# Shaping a nanobody against a ribosomal subunit interface protein

The target is a ribosomal subunit interface protein from Flavobacteriia, and the sequence used here may be just one domain of it. The binding site lies on its helices, where hydrophobic side chains sit among charged and polar ones.

Target sequence: MNIQIQAVNFNADKKLVKLIEDKIQSLTRYYDRIVGAEVYLKVQKTSEKNNKSVDLKISIPGKDPVVKKTSNTFEDALLQAISAMKNNLKRLKEKQRE

Starting nanobody: DVQLQESGGGLVQAGGSLRLSCAASGSIDDLLALGWWRQAPGKEREFVARIYTPDNPELADSVKGRFTISIDSAENTLALQMNRLKPEDTAVYYCFAFDDGIYWGQGTQVTVSS

Folding the sequences together gives this model.
Amino acid sequence: MNIQIQAVNFNADKKLVKLIEDKIQSLTRYYDRIVGAEVYLKVQKTSEKNNKSVDLKISIPGKDPVVKKTSNTFEDALLQAISAMKNNLKRLKEKQRE
Amino acid sequence: DVQLQESGGGLVQAGGSLRLSCAASGSIDDLLALGWWRQAPGKEREFVARIYTPDNPELADSVKGRFTISIDSAENTLALQMNRLKPEDTAVYYCFAFDDGIYWGQGTQVTVSS
């Protein structure tokens, strides 16, 4: 699986990058035909705490589901994005069975 | 639908050690994060430790160097090793897991006497 990670206007540390890769790879347990993933890490232009954004796009045959989550940390936003994407992929898998 | 059950709590003297375990009903490898929170009497629940993957633990500053969090995938358990315990560590310790939401165990009492 090809995983593209882009931190917009900052450098993501190695521990965060490894976590993103591991969690995206775990999605293959719920949908076996994932072709690739794109992740965009952004700090929103606000002084508020809840300003770390994760945009996650998963590429599968015929569809590119996308989720976006914002939290106080990139790790929390990532977990929320992965959870939402897991549910999206499970629903897509169930439709294919019909 | 994740069920969590803590064990290993008890009474220990200051300076002592305890090891908490948390058993999960489903595969622990399917959970996105696991961890421990604690609640002392009259206080709000406080973060202790979280683990995203076996090589990515996070601990509260108050327990760094004394506590270790780990996953045993073969036993399907989460562990918290607590060393050099202090009376301030006295609390009910709750296992938590994150999947499609937050799941909590029922808690295990840890009492540290001076």

Numbering runs sequentially along each chain, with no antibody numbering scheme. Every structure and binding outcome here comes from computation, not measurement. Each variant is built on the incumbent, the best design so far, and compared with it.

## 1. Asp30→Tyr

The binder's Asp30, in CDR1, forms a salt bridge with target Arg29 and a hydrogen bond to target Tyr30. The Asp30→Tyr replacement is predicted to be neutral for affinity, so the starting design stays the incumbent. The new ring packs against Arg29, which may make up for the lost polar contacts.

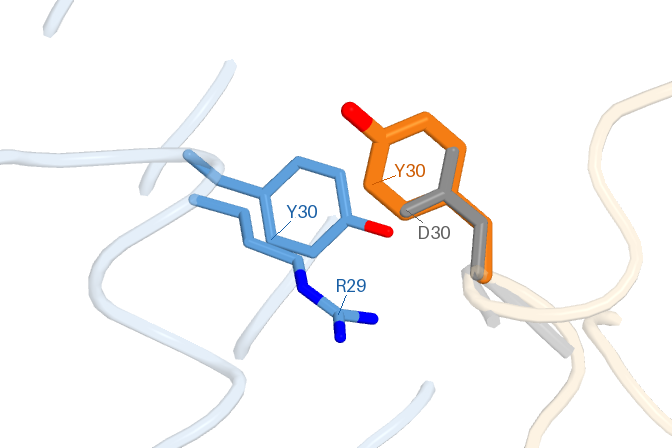
Asp30→Tyr beside target Arg29 and Tyr30, with the old side chain gray, the new one orange and target residues blue. Only one of the repeated predictions is pictured each time, with dashes for its possible hydrogen bonds; a bond that most other predictions lack is treated as absent in the text.

## 2. Asp99→Gly

In CDR3, Asp99 makes a backbone hydrogen bond with target Ser83 and a salt bridge with Lys86. If glycine is introduced here, binding is expected to weaken, and the replacement is dropped. The variant cannot be placed reliably on the target. Losing the charge pair and loosening the loop are both plausible causes.

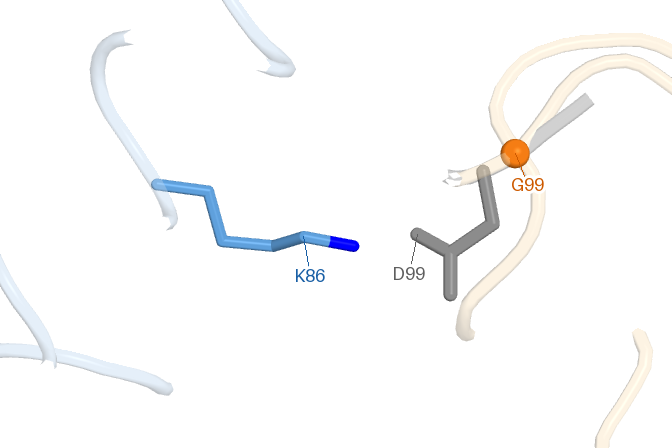
Asp99→Gly with target Lys86.

## 3. Leu32→His and Asp99→Leu

CDR1's Leu32 rests against target Leu79, Ile82 and Ser83 and makes a backbone hydrogen bond with Lys23, while Asp99 engages Ser83 and Lys86. Replacing both leaves the binder's modelled hold looser than the incumbent's, and neither is kept. No dependable binding geometry emerges. The pair gives up a hydrophobic contact and a salt bridge at once, so this variant cannot apportion the blame.

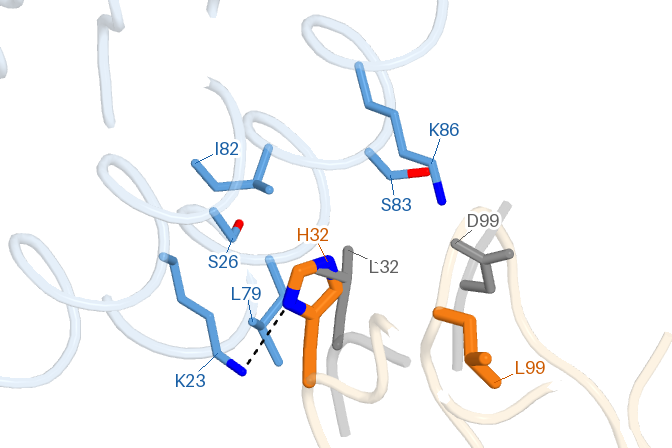
Leu32→His and Asp99→Leu with target Lys23, Ser26, Leu79, Ile82, Ser83 and Lys86.

## 4. Asp29→Tyr and Asp30→Ala

Both CDR1 aspartates contact target Arg29, Asp29 through a backbone hydrogen bond and Asp30 through its salt bridge; Asp30 also bonds to target Tyr30. Taken together, the replacements appear binding-neutral in the prediction, and the incumbent stands.

The binder's Tyr29 finds no consistent partner, and Ala30 only grazes target Tyr30. Hydrogen bonding to target Lys23 shifts from binder Tyr52 to Thr53. The aspartates' contacts seem dispensable, or else this rearrangement offsets their loss.

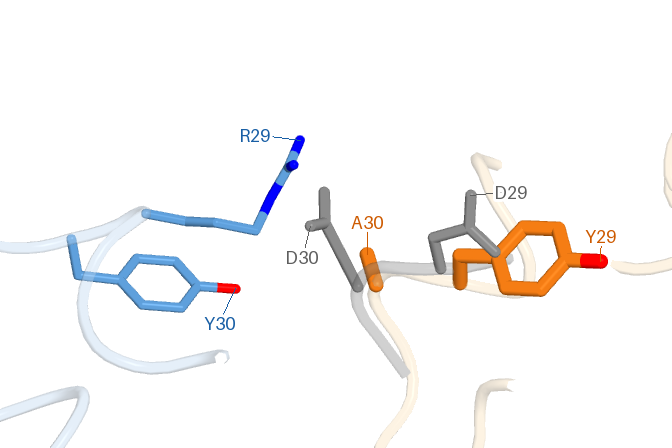
Asp29→Tyr and Asp30→Ala with target Arg29 and Tyr30.

## 5. Asp29→Tyr

Here Asp29, with its backbone bond to target Arg29, is replaced alone. Introducing tyrosine leaves predicted affinity about unchanged, and it is not adopted. The ring merely brushes Arg29. Binder Thr53 again takes over from Tyr52 at target Lys23, and binder Pro54 now packs against target Asp22. The interface apparently adjusts without net gain.

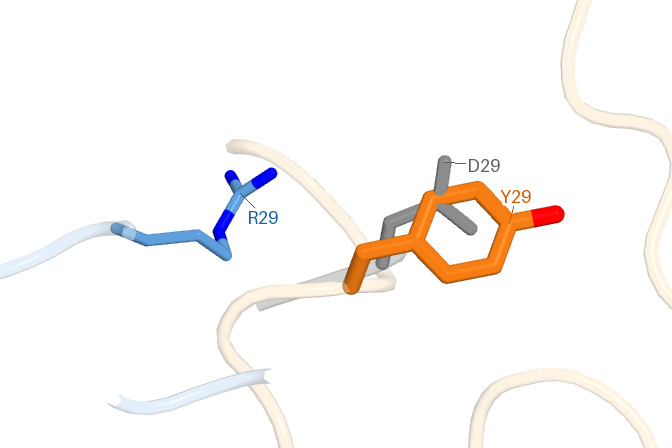
Asp29→Tyr with target Arg29.

## 6. Asp30→Glu

Glutamate keeps the charge with which Asp30 engages target Arg29 and Tyr30, but extends it by one carbon. Upon this replacement, the complex is predicted to form about as readily, so the incumbent remains. Glu30 only skims target Arg29, Tyr30 and Lys86, further suggesting that the original salt bridge contributes little.

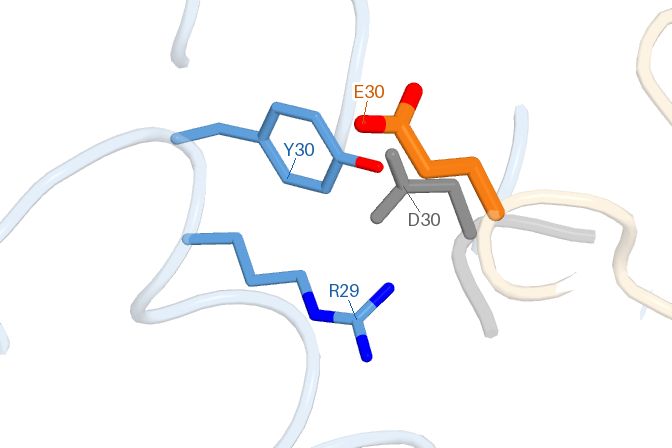
Asp30→Glu with target Arg29 and Tyr30.

## 7. Tyr52→Phe and Phe98→Glu

Tyr52, in CDR2, lies against target Leu19, Glu75 and Leu79, with a backbone hydrogen bond to Lys23. Phe98, in CDR3, also packs on Leu79. The double replacement is computed to be neutral for affinity and is not carried forward.

Phe52 preserves the tyrosine's contacts, hinting that the hydroxyl is unnecessary. Glu98 sits near the like-charged target Asp76, and binder Leu32 loses its packing on Ile82, but binder Arg50 gains a salt bridge with Asp76. These effects may cancel.

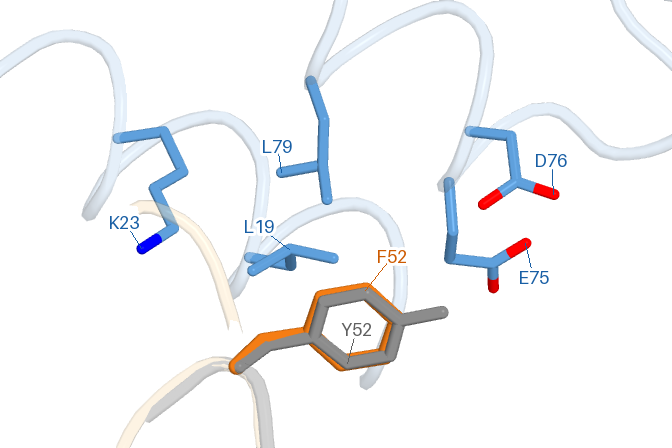
Tyr52→Phe with target Leu19, Lys23, Glu75, Asp76 and Leu79.

## 8. Leu31→Gln and Thr53→Tyr

Leu31 in CDR1 lightly touches target Lys23, and Thr53 in CDR2 grazes Leu19, Asp22 and Lys23. If both replacements are introduced, binding is expected to weaken, so they are set aside. The model finds no trustworthy placement. Such faint original contacts do not explain the loss; either residue might support loop shape, or tyrosine might be too bulky.

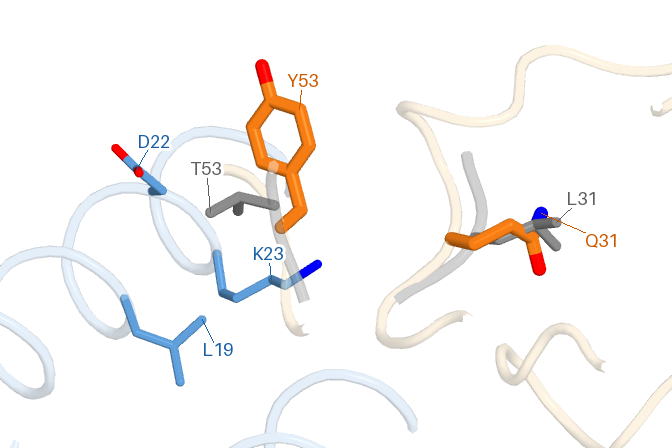
Leu31→Gln and Thr53→Tyr with target Leu19, Asp22 and Lys23.

## 9. Leu32→His

Leu32, which bonds to target Lys23 and covers Leu79, Ile82 and Ser83, now changes alone. Histidine leaves the predicted hold looser than the incumbent's and is discarded. The bound position is again uncertain, so this replacement needs no accompanying change at position 99 to do harm. A flat, polar ring probably suits this largely hydrophobic patch less well than leucine.

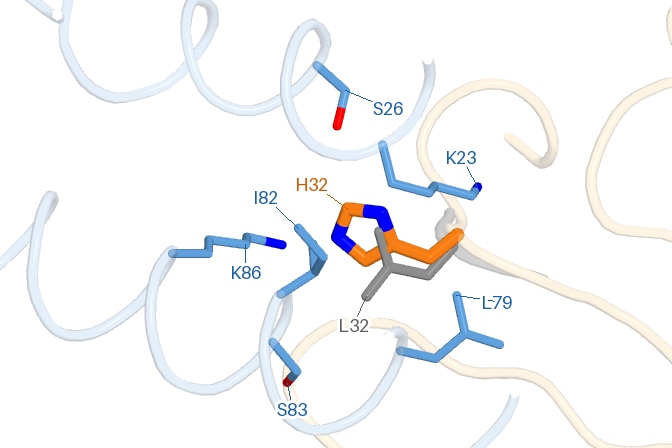
Leu32→His with target Lys23, Ser26, Leu79, Ile82, Ser83 and Lys86.

## 10. Asp30→Leu and Pro57→Ile

Asp30 has its polar contacts with target Arg29 and Tyr30, while Pro57, in CDR2, makes a backbone hydrogen bond with target Lys15. Taken together, these replacements appear to favor binding in the model, and the variant becomes the incumbent.

Leu30 packs against Arg29, whose long side chain offers nonpolar surface, and Ile57 just reaches Lys15. Better packing or a less constrained CDR2 could be responsible. Neither replacement is isolated, and tyrosine at position 30 also packed on Arg29 without benefit.

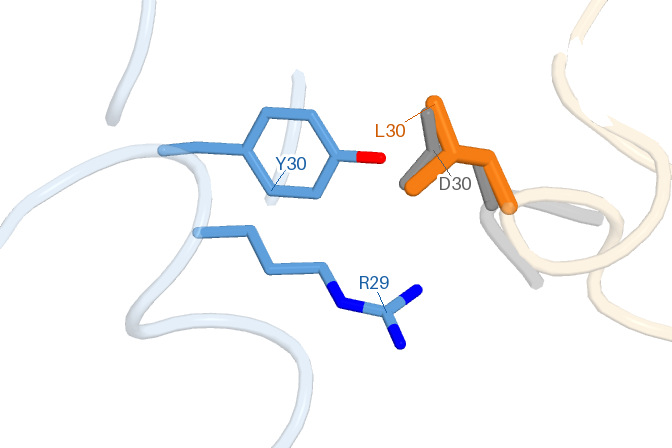
Asp30→Leu with target Arg29 and Tyr30.

## 11. Asp100→Glu

Asp100, in CDR3, makes only glancing contact with target Ser83. The Asp100→Glu replacement reduces predicted affinity and is not kept. The longer side chain brushes target Ser83, Lys86, Asn87 and Lys90, and binder Arg50 gains a salt bridge with Asp76. These contacts offer no clear explanation for the decline.

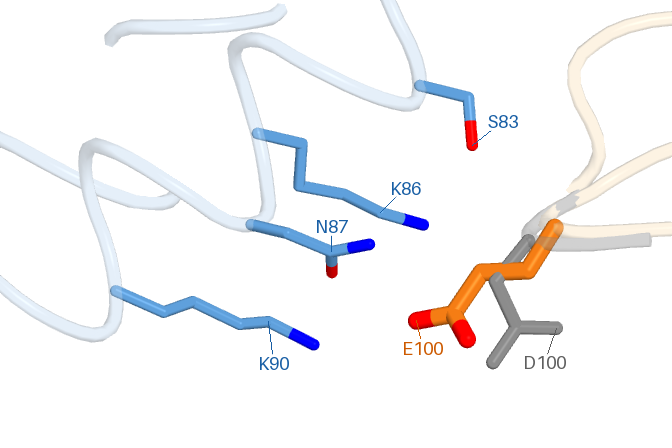
Asp100→Glu with target Ser83, Lys86, Asn87 and Lys90.

## 12. Asn56→Tyr

In the incumbent, CDR2's Asn56 packs against target Lys15 and Leu19. If tyrosine is introduced, binding is predicted to improve greatly, and this variant takes over as incumbent.

Tyr56 retains both contacts and extends to target Glu75, packing against it and forming a hydrogen bond. Tyrosine probably suits this mixed surface because its ring can cover leucine and the hydrocarbon stem of lysine while its hydroxyl can reach a carboxylate.

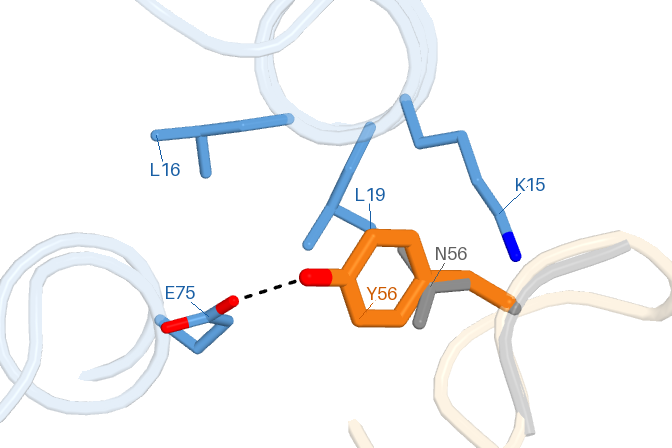
Asn56→Tyr with target Lys15, Leu16, Leu19 and Glu75.

## 13. Leu32→Pro

Leu32 now packs against target Ile82 and Ser83 and still has its backbone bond with Lys23. Proline leaves the modelled hold far looser, so the incumbent keeps leucine. The hydrogen bond survives, but the packing disappears. Together with the histidine result, this suggests that leucine's shape and reach matter, though proline may also distort the loop.

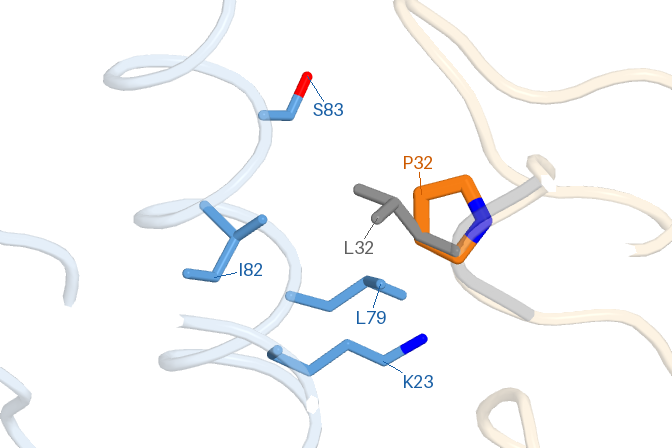
Leu32→Pro with target Lys23, Leu79, Ile82 and Ser83.

## 14. Tyr52→Leu

Tyr52 contacts target Leu19, Glu75 and Leu79 and makes its backbone bond with Lys23. Taken on its own, Tyr52→Leu is predicted to favor binding, giving a new incumbent.

Leu52 keeps all these contacts, and binder Arg50 forms a salt bridge with target Asp76. A smaller hydrophobic side chain may settle more comfortably against the target's leucines. The salt bridge could help, but it also appeared in variants 7 and 11, neither of which improved.

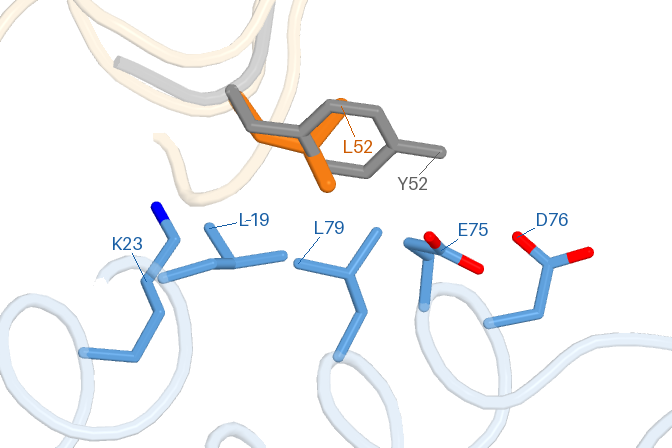
Tyr52→Leu with target Leu19, Lys23, Glu75, Asp76 and Leu79.

## 15. Leu30→Val

The incumbent's Leu30 leans against target Arg29. Introducing valine leaves computed affinity essentially unchanged, and leucine stays. The shorter side chain makes only light contact with target Arg29 and Tyr30, implying that close packing here matters little.

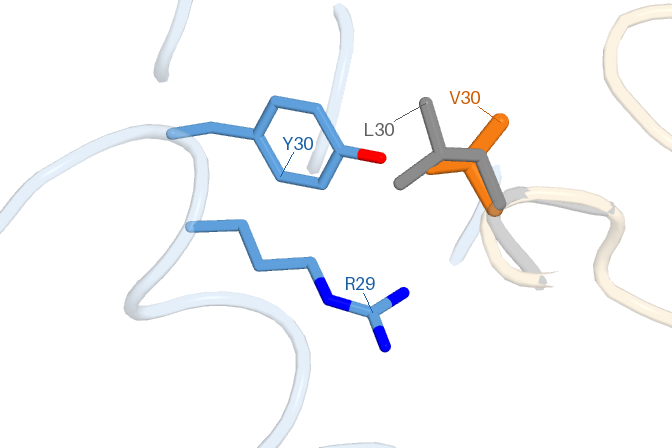
Leu30→Val with target Arg29 and Tyr30.

## 16. Ala33→Pro

Ala33, in CDR1, just brushes target Leu79. Upon Ala33→Pro, the complex is predicted to form far less readily, and the replacement is rejected. No reliable bound arrangement is found. Alanine's slight contact hardly explains this; more likely, proline's rigid ring and missing amide hydrogen disturb the backbone that positions the binder's Leu32.

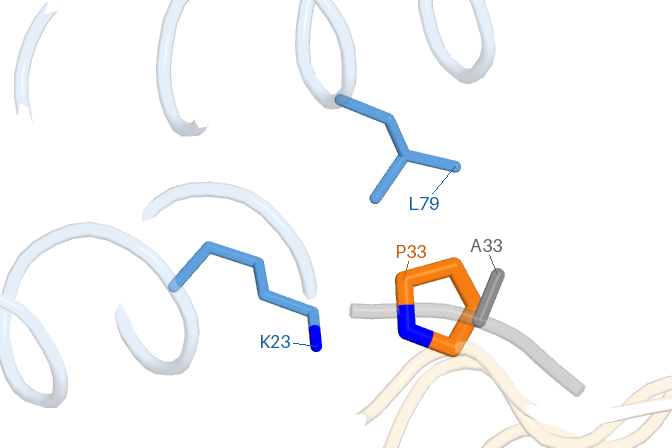
Ala33→Pro with target Lys23 and Leu79.

## What this target wants from a binder

The best design is variant 14, which carries Asp30→Leu, Tyr52→Leu, Asn56→Tyr and Pro57→Ile. It is predicted to bind far better than the starting nanobody, with a confidently modelled interface.

Final sequence: DVQLQESGGGLVQAGGSLRLSCAASGSIDLLLALGWWRQAPGKEREFVARILTPDYIELADSVKGRFTISIDSAENTLALQMNRLKPEDTAVYYCFAFDDGIYWGQGTQVTVSS

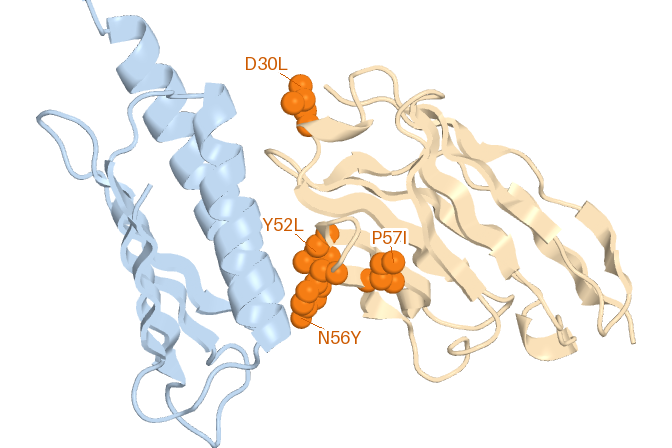
The final complex, with the target pale blue, the binder pale orange and side chains that differ from the start as orange spheres.

The predictions favor hydrophobic packing on the helices, flanked by well-placed polar contacts. Binder position 32 prefers leucine against target Ile82 and Ser83. Position 52 does best with leucine against Leu19, Glu75 and Leu79, and both positions make backbone hydrogen bonds with Lys23. Position 56 favors tyrosine, spanning Lys15 and Leu19 and bonding to Glu75. In CDR3, Asp99 is worth keeping opposite target Lys86. Binder Phe98 packs on Leu79, Gln80 and Ser83, and Arg50 pairs with Asp76, though neither was changed in isolation.

Binder positions 29 and 30 appear tolerant, and Leu30 and Ile57 are supported only as a pair. The binder's Asp55 and Glu58 remain near the like-charged target Asp22 and Glu75, respectively, and are untested.

The predictions argue against proline at binder positions 32 and 33, histidine at 32, glycine at 99, glutamate at 100, and Gln31 combined with Tyr53. Even a residue that scarcely meets the target can be costly to replace.